# An antibody Fv against a Bacteroidota IS200-like transposase domain

The target was a transposase IS200-like domain-containing protein from Bacteroidota, and the sequence used may represent just one of its domains.

Target sequence: MKYFIPLESDKFYHIFNHAIGDETLFRNDANYSFFLKKFQEYIGPIAKTYSYALLPNHFHFLIEIKSQEVIYMHYLHLELKKSIPKVKLENELDFEKFVMQQFSNFFNSYTKSFNKRYFRKGALFMDYIRRTLISDDEYLRNMILYIHQNPIHHKFCNRPDEWRFTSYKSILFDESTFLEKEGVLKWFGDLENFIFMHKTLKEFDY

The site was a mostly helical surface near the C-terminus, where acidic side chains lay among basic and hydrophobic ones. The binder was an antibody Fv with a heavy chain (HC) and a light chain (LC).

Starting design: VH: EVQLLESGGGLVQPGGSLRLSCAASGFTFDDYSMNWVRQAPGKGLEWVSSITAGFGDTYYADSVKGRFTISRDNSKNTLYLQMNSLRAEDTAVYYCAGTKITKGMSVWGQGTTVTVSS VL: DIQMTQSPSSLSASVGDRVTITCRSSQRVGYVVNWYQQKPGKAPKLLIFVASRLHSGVPSRFRGSGSETDFTLTISGLQPEDSATYYCQQSYSGKRTFGGGTKVEIK

Structure prediction before any mutation:
Amino acid sequence: MKYFIPLESDKFYHIFNHAIGDETLFRNDANYSFFLKKFQEYIGPIAKTYSYALLPNHFHFLIEIKSQEVIYMHYLHLELKKSIPKVKLENELDFEKFVMQQFSNFFNSYTKSFNKRYFRKGALFMDYIRRTLISDDEYLRNMILYIHQNPIHHKFCNRPDEWRFTSYKSILFDESTFLEKEGVLKWFGDLENFIFMHKTLKEFDY
Amino acid sequence: EVQLLESGGGLVQPGGSLRLSCAASGFTFDDYSMNWVRQAPGKGLEWVSSITAGFGDTYYADSVKGRFTISRDNSKNTLYLQMNSLRAEDTAVYYCAGTKITKGMSVWGQGTTVTVSS
Amino acid sequence: DIQMTQSPSSLSASVGDRVTITCRSSQRVGYVVNWYQQKPGKAPKLLIFVASRLHSGVPSRFRGSGSETDFTLTISGLQPEDSATYYCQQSYSGKRTFGGGTKVEIK
Repeated sequence: MKYFIPLESDKFYHIFNHAIGDETLFRNDANYSFFLKKFQEYIGPIAKTYSYALLPNHFHFLIEIKSQEVIYMHYLHLELKKSIPKVKLENELDFEKFVMQQFSNFFNSYTKSFNKRYFRKGALFMDYIRRTLISDDEYLRNMILYIHQNPIHHKFCNRPDEWRFTSYKSILFDESTFLEKEGVLKWFGDLENFIFMHKTLKEFDY
Repeated sequence: EVQLLESGGGLVQPGGSLRLSCAASGFTFDDYSMNWVRQAPGKGLEWVSSITAGFGDTYYADSVKGRFTISRDNSKNTLYLQMNSLRAEDTAVYYCAGTKITKGMSVWGQGTTVTVSS
Repeated sequence: DIQMTQSPSSLSASVGDRVTITCRSSQRVGYVVNWYQQKPGKAPKLLIFVASRLHSGVPSRFRGSGSETDFTLTISGLQPEDSATYYCQQSYSGKRTFGGGTKVEIK
């Protein structure tokens, strides 16, 4: 299926999903922050993050899966902490399965905490994360625009800087960030063109 | 050492053409957006044109749009400004300037003088 | 086009004084305002970027502030070498519009 392709090293992906049914993913500001913290914990070691948008019932990320060497070192780190490690050699590790397991662990961790806090049971997210391969730089730049403008498309705000839970402001200002800020700005050439290009709403087809 | 060196200025008649060059050294030229800024005698700074790093998006001041063309050759670390249909009001010192990712125009050349006179 | 209006157009002050230069944009420009210093016969030099960030090697007596439409450059403890013309510049519009300049002279 178009949205369920493997996540391969050194490739860029648009990652997105929705809450199940009529549920919300985030009920207050603390939930947004906690989601990002968990994302960094589970996904940061296996992917570089370029942009995101968090909305009440869905999310978007633009990521690049890290090299197999880096992912293998993370695998070793996790495996060697076990009481009985079963170390696979680099050429024996199923990298795509390992990466997908990190996403599963992330979503399970957030869902468990959310369910506990709000006295809920059952799934919070639709079954599998949606993902599309981004294979050309112009499309990648347009995807960054789309992600940052997503709250405007959904009528939560009128300007990219008015929604707190996108990466737009983190890239715009020289704050400490887990984002690949310099990589993002290079695709726009500089900060000034980055800001200018966000002024025109970008439409995207699925 | 970081340097930008403009060349190609001179005296030209109205309606004429001139090509400015700006040679860069001492930094990674490909990572910089490049700009032309001019200053008429006794006047302030006026932005003319820019070309971004990466995709090479181009922008022009209204006063030069359609007459001037900015370009860059990253293999030669060189910025260009092709100036056509020159007018007396284009008379100025022309500076090239580089913008690194999160800064303003942090690197400047010494300028080259263009005089448009009959 | 976005106009950048600098005030004052010129000023005269003594060594040690605190001077303030203002720049007002005709439209909201967020934080995308830079400040430049130009001495006679020389190329401009970047002082401040993104409204308030000090460029490497610029003395700490220079300070930038403001957002959206109103921006200031403050020089605390004016020095003889600060005699120059100062320009603000916005880049929010895709065009890099400069203000008219403020000439600072030492008494």

Binder residues carry an HC or LC label, and unlabelled residues belong to the target. Numbering runs sequentially along each chain and follows no antibody scheme. All structures and binding effects described here were computed, and none was measured.

## Round 1: HC D57E + HC T99N + LC S91K

In the starting design, HC D57 in CDR-H2 formed a salt bridge with R141 and a hydrogen bond with N193. HC T99 in CDR-H3 rested against D190, and LC S91 in CDR-L3 hydrogen-bonded to E192.

Predicted affinity fell sharply, and the variant could not be placed reliably on the target. Each mutation enlarged a side chain already in contact, so crowding was plausible, but no single one could be blamed.

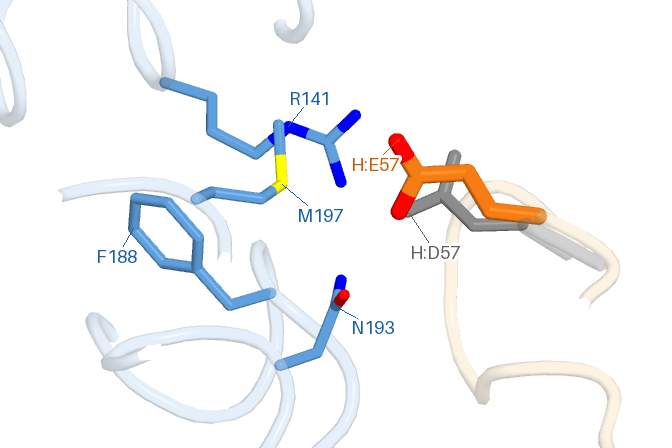
HC D57E, laid onto the earlier design's pose near R141, F188, N193 and M197, with the old side chain gray, the new one orange and target residues blue. Dashes in these pictures mark polar contacts in a single prediction; the discussion ignores those that don't recur across predictions.

## Round 2: LC G94R

LC G94 in CDR-L3 only grazed F196. With arginine there, the Fv was predicted to bind far more weakly than the starting design.

No dependable pose emerged. Glycine allows backbone angles that other residues disfavor, and the loop, as it then stood, may have needed that freedom.

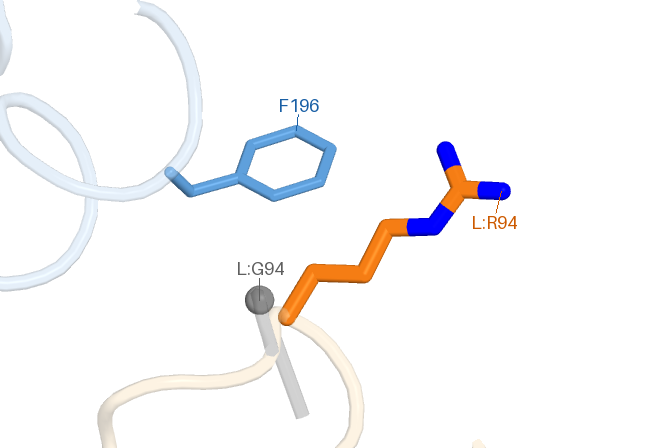
LC G94R beside target F196.

## Round 3: HC D31Y + HC F55Y + LC Y31M

HC D31 in CDR-H1 brushed K186, HC F55 in CDR-H2 lay against D137, E138 and R141, and LC Y31 in CDR-L1 leaned on F173.

Predicted binding was greatly reduced, and the geometry of the complex was uncertain. Losing a negative charge near K186 or an aromatic partner for F173 could have hurt, as could the added hydroxyl at HC 55.

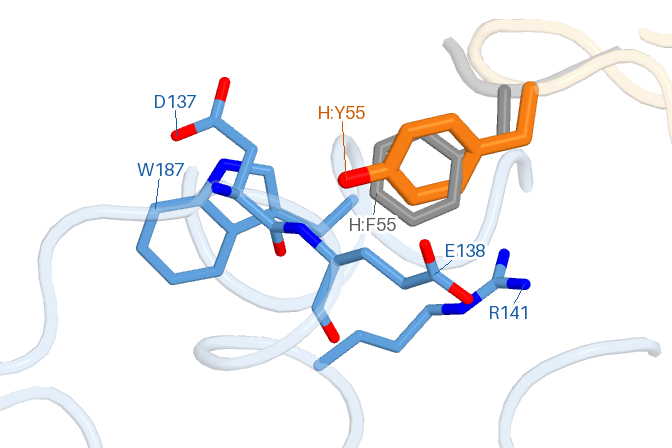
HC F55Y with target D137, E138, R141 and W187.

## Round 4: HC G54Y

HC G54 in CDR-H2 made only marginal contact with K186. Tyrosine was predicted to improve binding, and this variant became the current lead.

The new residue packed against D137, K186 and W187 and hydrogen-bonded to D137. It probably filled vacant space, with a ring suited to tryptophan and the lysine's hydrocarbon stem, and a hydroxyl suited to a carboxylate.

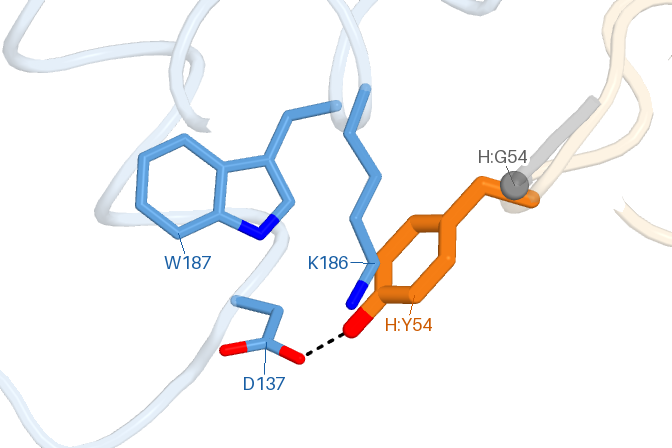
HC G54Y among target D137, K186 and W187.

## Round 5: LC R53G + LC S91I + LC G94R

In the current lead, LC R53 in CDR-L2 skimmed F173, LC S91 hydrogen-bonded to E192, and LC G94 just reached F196.

The variant was far inferior by the score and had no trustworthy binding mode. Isoleucine lacks a hydroxyl to offer E192, but LC G94R had already been damaging alone, so the cost of the other two mutations was unknown.

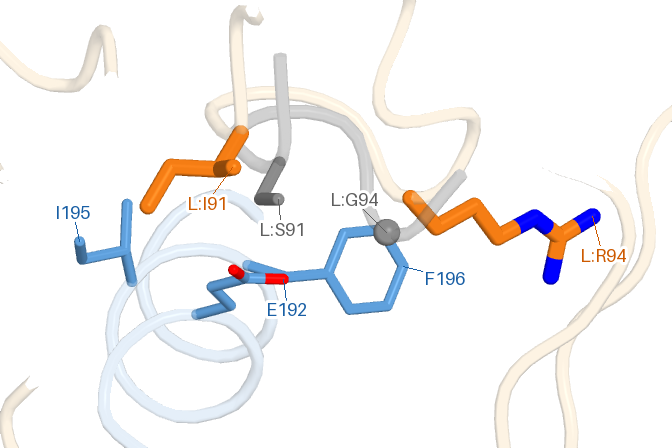
LC S91I + LC G94R near target E192, I195 and F196.

## Round 6: HC K100S

HC K100 in CDR-H3 had no persistent contact with the target. Predicted affinity rose with serine, and the mutation was carried forward.

The serine made only slight contact with D190, while LC E68 in the framework came near the like-charged D161. Neither contact explained the gain, though a smaller side chain may have helped the loop settle.

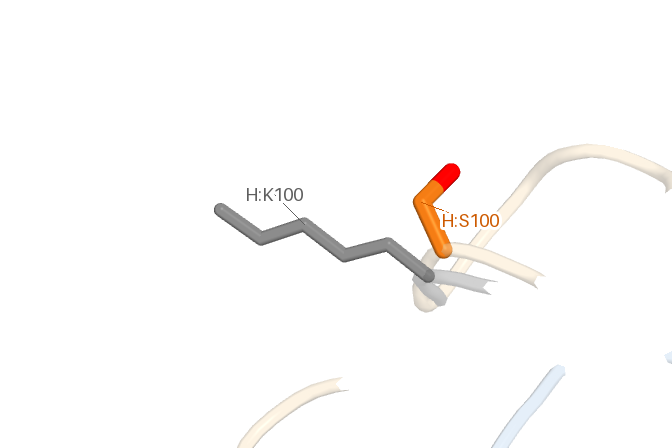
HC K100S, with no target residue close enough to be drawn.

## Round 7: LC G94R

LC G94 still sat at the edge of F196 in the current lead, which now held HC G54Y + HC K100S. On this background, arginine was predicted to impair binding severely.

It packed against F196, but the HC D57 hydrogen bond to N193 and the HC I101 contact with K186 disappeared, as did the unfavorable approach of LC E68 to D161. These scattered changes suggested a shift in how the Fv sat.

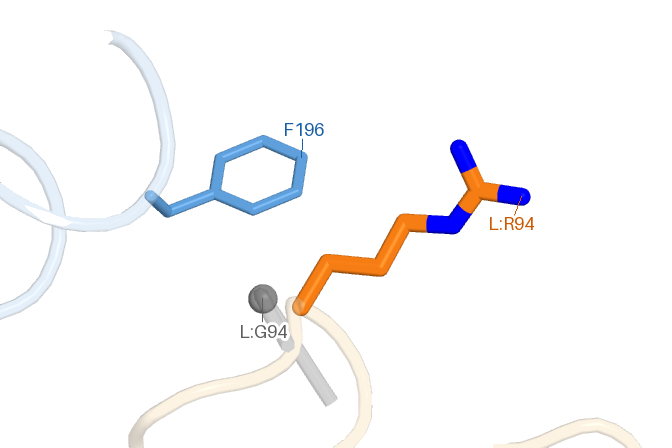
LC G94R and the ring of target F196.

## Round 8: LC V32H

LC V32 in CDR-L1 made a hydrophobic contact with I195. Predicted affinity fell steeply with histidine.

The ring reached L172 as well as I195, but HC I101 lost K186, and LC E68 moved away from both D161 and its salt-bridge partner R159. A bulkier, more polar residue probably fitted this greasy spot poorly.

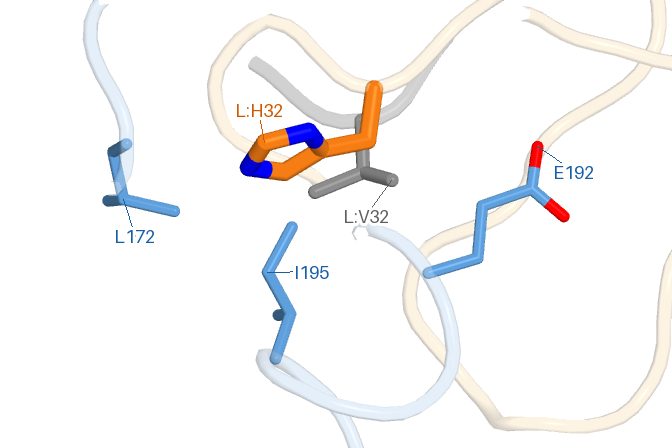
LC V32H near target L172, E192 and I195.

## Round 9: LC R96Y

LC R96 in CDR-L3 formed salt bridges with both D190 and E192. The tyrosine variant was predicted to bind much more weakly than the current lead.

Tyrosine scarcely reached E192, and the HC contacts from D57 to N193 and from I101 to K186 were lost too. Removing the positive charge between two carboxylates was the likely cause.

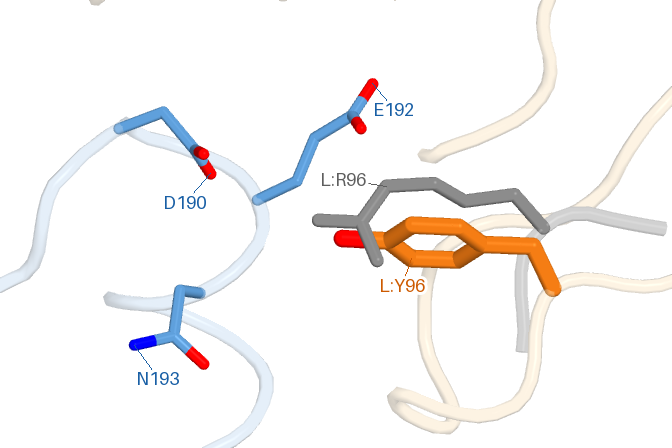
LC R96Y with target D190, E192 and N193.

## Round 10: LC G94S

Serine replaced LC G94, the glycine lightly touching F196. Predicted binding was strongly reduced.

The serine packed against F196, while HC D57 lost its hydrogen bond to N193 and LC E68 left D161. That so small a residue was costly pointed to the loop's backbone at that stage, more than to side-chain bulk.

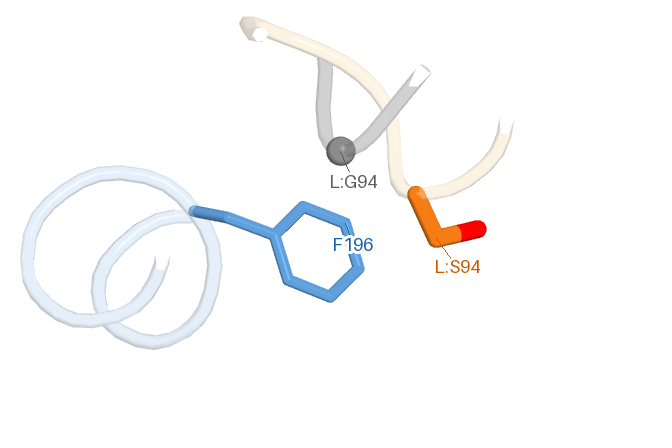
LC G94S next to target F196.

## Round 11: HC T52P + LC R53K + LC G94A

HC T52 in CDR-H2 rested on N193, LC R53 grazed L172 and F173, and LC G94 brushed F196.

This combination was predicted to impair binding heavily, and its placement on the target was unreliable. Proline may have distorted CDR-H2, or alanine may have strained CDR-L3, but the effects could not be separated.

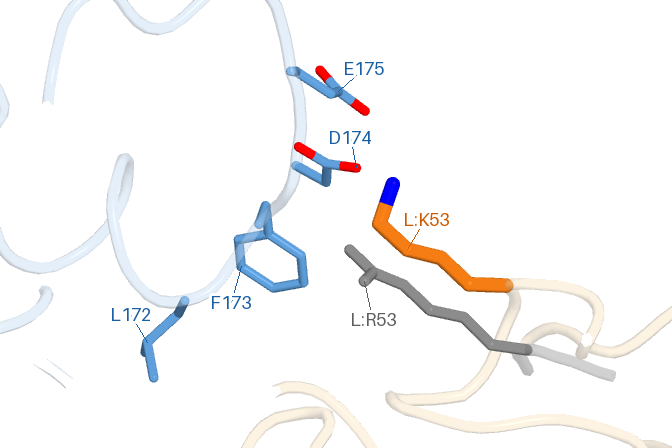
LC R53K near target L172, F173, D174 and E175.

## Round 12: HC I101L + LC G30L + LC R96K

HC I101 in CDR-H3 packed against E182, L185 and K186 and shared a backbone hydrogen bond with L191. LC G30 in CDR-L1 had no lasting target contact, and LC R96 bridged D190 and E192.

The variant was predicted to bind more tightly and became the current lead. HC L101 kept the backbone bond and the packing on E182 and L185. LC L30 lightly touched D161, Y168 and L172, and LC K96 retained only the E192 salt bridge. No mutation could be credited individually, but the contrast with LC R96Y suggested that keeping the charge mattered.

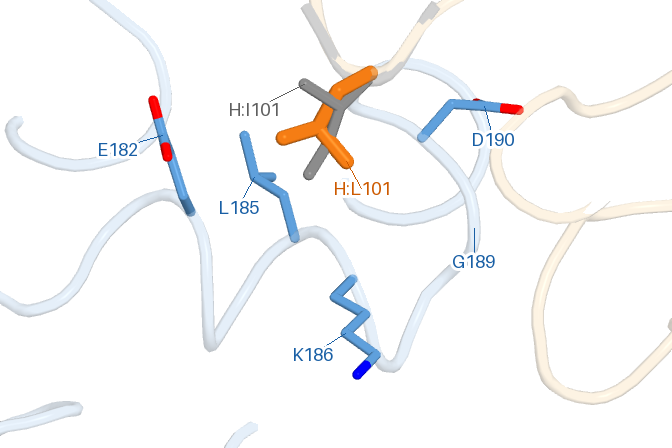
HC I101L with target E182, L185, K186, G189 and D190.

## Round 13: HC A53G + LC G94R + LC K95P

HC A53 in CDR-H2 sat against G189, LC G94 grazed F196, and LC K95 in CDR-L3 had no stable contact with the target.

Predicted binding was improved, and all three mutations were kept. LC R94 packed against F196 and hydrogen-bonded to N193, which HC D57 released. HC T52 moved from N193 to G189, and LC S93 gained a hydrogen bond to K199. Neither HC G53 nor LC P95 held a steady contact.

Every earlier replacement of LC G94 had come with a large predicted loss. The neighboring proline may have reshaped the loop to accommodate arginine, although HC A53G or the round 12 mutations could also have made the difference.

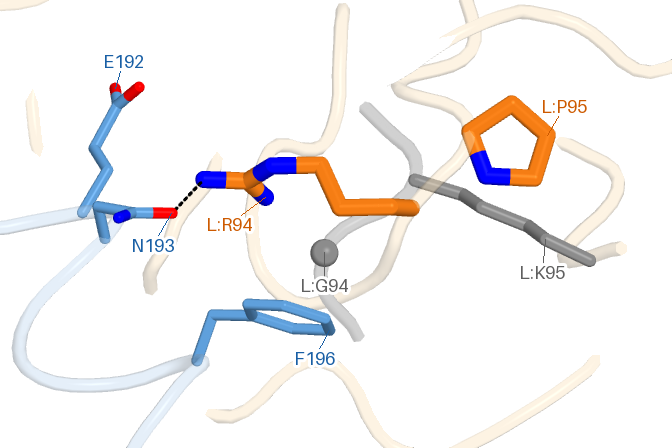
LC G94R + LC K95P near target E192, N193 and F196.

## Round 14: LC N34R

LC N34 in CDR-L1 hydrogen-bonded to E192. With arginine, the variant was inferior to the current lead by the score.

The arginine packed against E192 and formed a salt bridge with it. That glutamate already had LC S91 and LC K96 as partners, so crowding or repulsion between the positive charges may have outweighed the new pair.

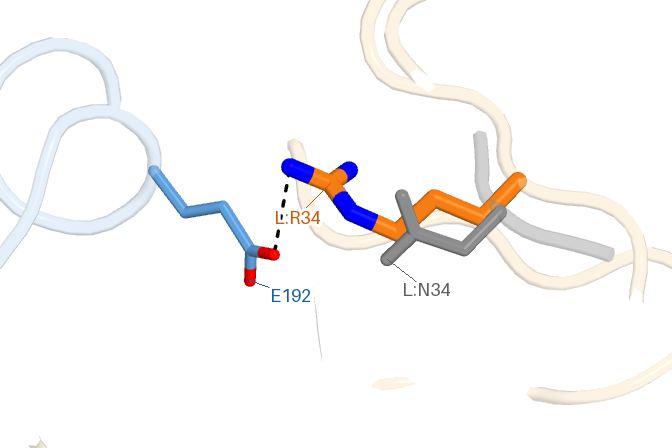
LC N34R beside target E192.

## The best design

The round 13 variant was the best overall, with a confidently modelled interface and far better predicted binding than the start. It carried HC A53G + G54Y + K100S + I101L and LC G30L + G94R + K95P + R96K.

Final design: VH: EVQLLESGGGLVQPGGSLRLSCAASGFTFDDYSMNWVRQAPGKGLEWVSSITGYFGDTYYADSVKGRFTISRDNSKNTLYLQMNSLRAEDTAVYYCAGTSLTKGMSVWGQGTTVTVSS VL: DIQMTQSPSSLSASVGDRVTITCRSSQRVLYVVNWYQQKPGKAPKLLIFVASRLHSGVPSRFRGSGSETDFTLTISGLQPEDSATYYCQQSYSRPKTFGGGTKVEIK

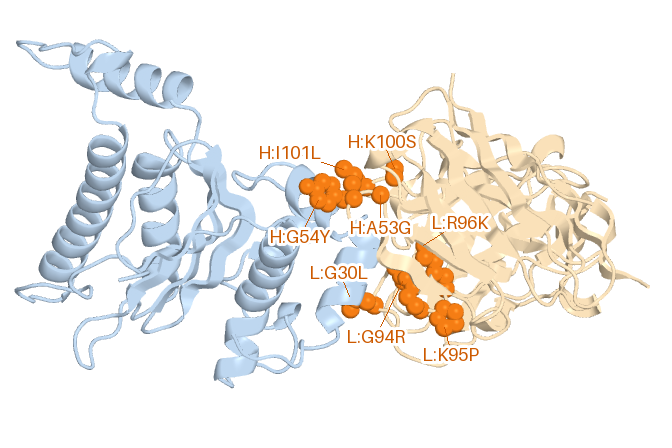
The whole final complex, with the target pale blue, the binder pale orange and the side chains that differ from the start as orange spheres.

## What the target wanted from a binder

At the acidic pair D190 and E192, the predictions favored small polar partners (HC S33, HC T99, LC N34 and LC S91) plus a positive charge at LC 96. Around D137 and W187 they favored aromatic rings, with HC Y54 the clearest single gain in contacts and HC F55 beside it. HC D57 and HC D31 paired with R141 and K186.

An aliphatic residue at HC 101 covered L185 while its backbone bonded to L191. LC Y31, LC V32, LC Y92 and HC Y59 covered the hydrophobic surface of F173, I195 and F196. Serine was preferred to lysine at HC 100.

The predictions argued against tyrosine at LC 96, histidine at LC 32 and arginine at LC 34. At LC 94 they favored glycine, unless arginine came with the other mutations of the final design.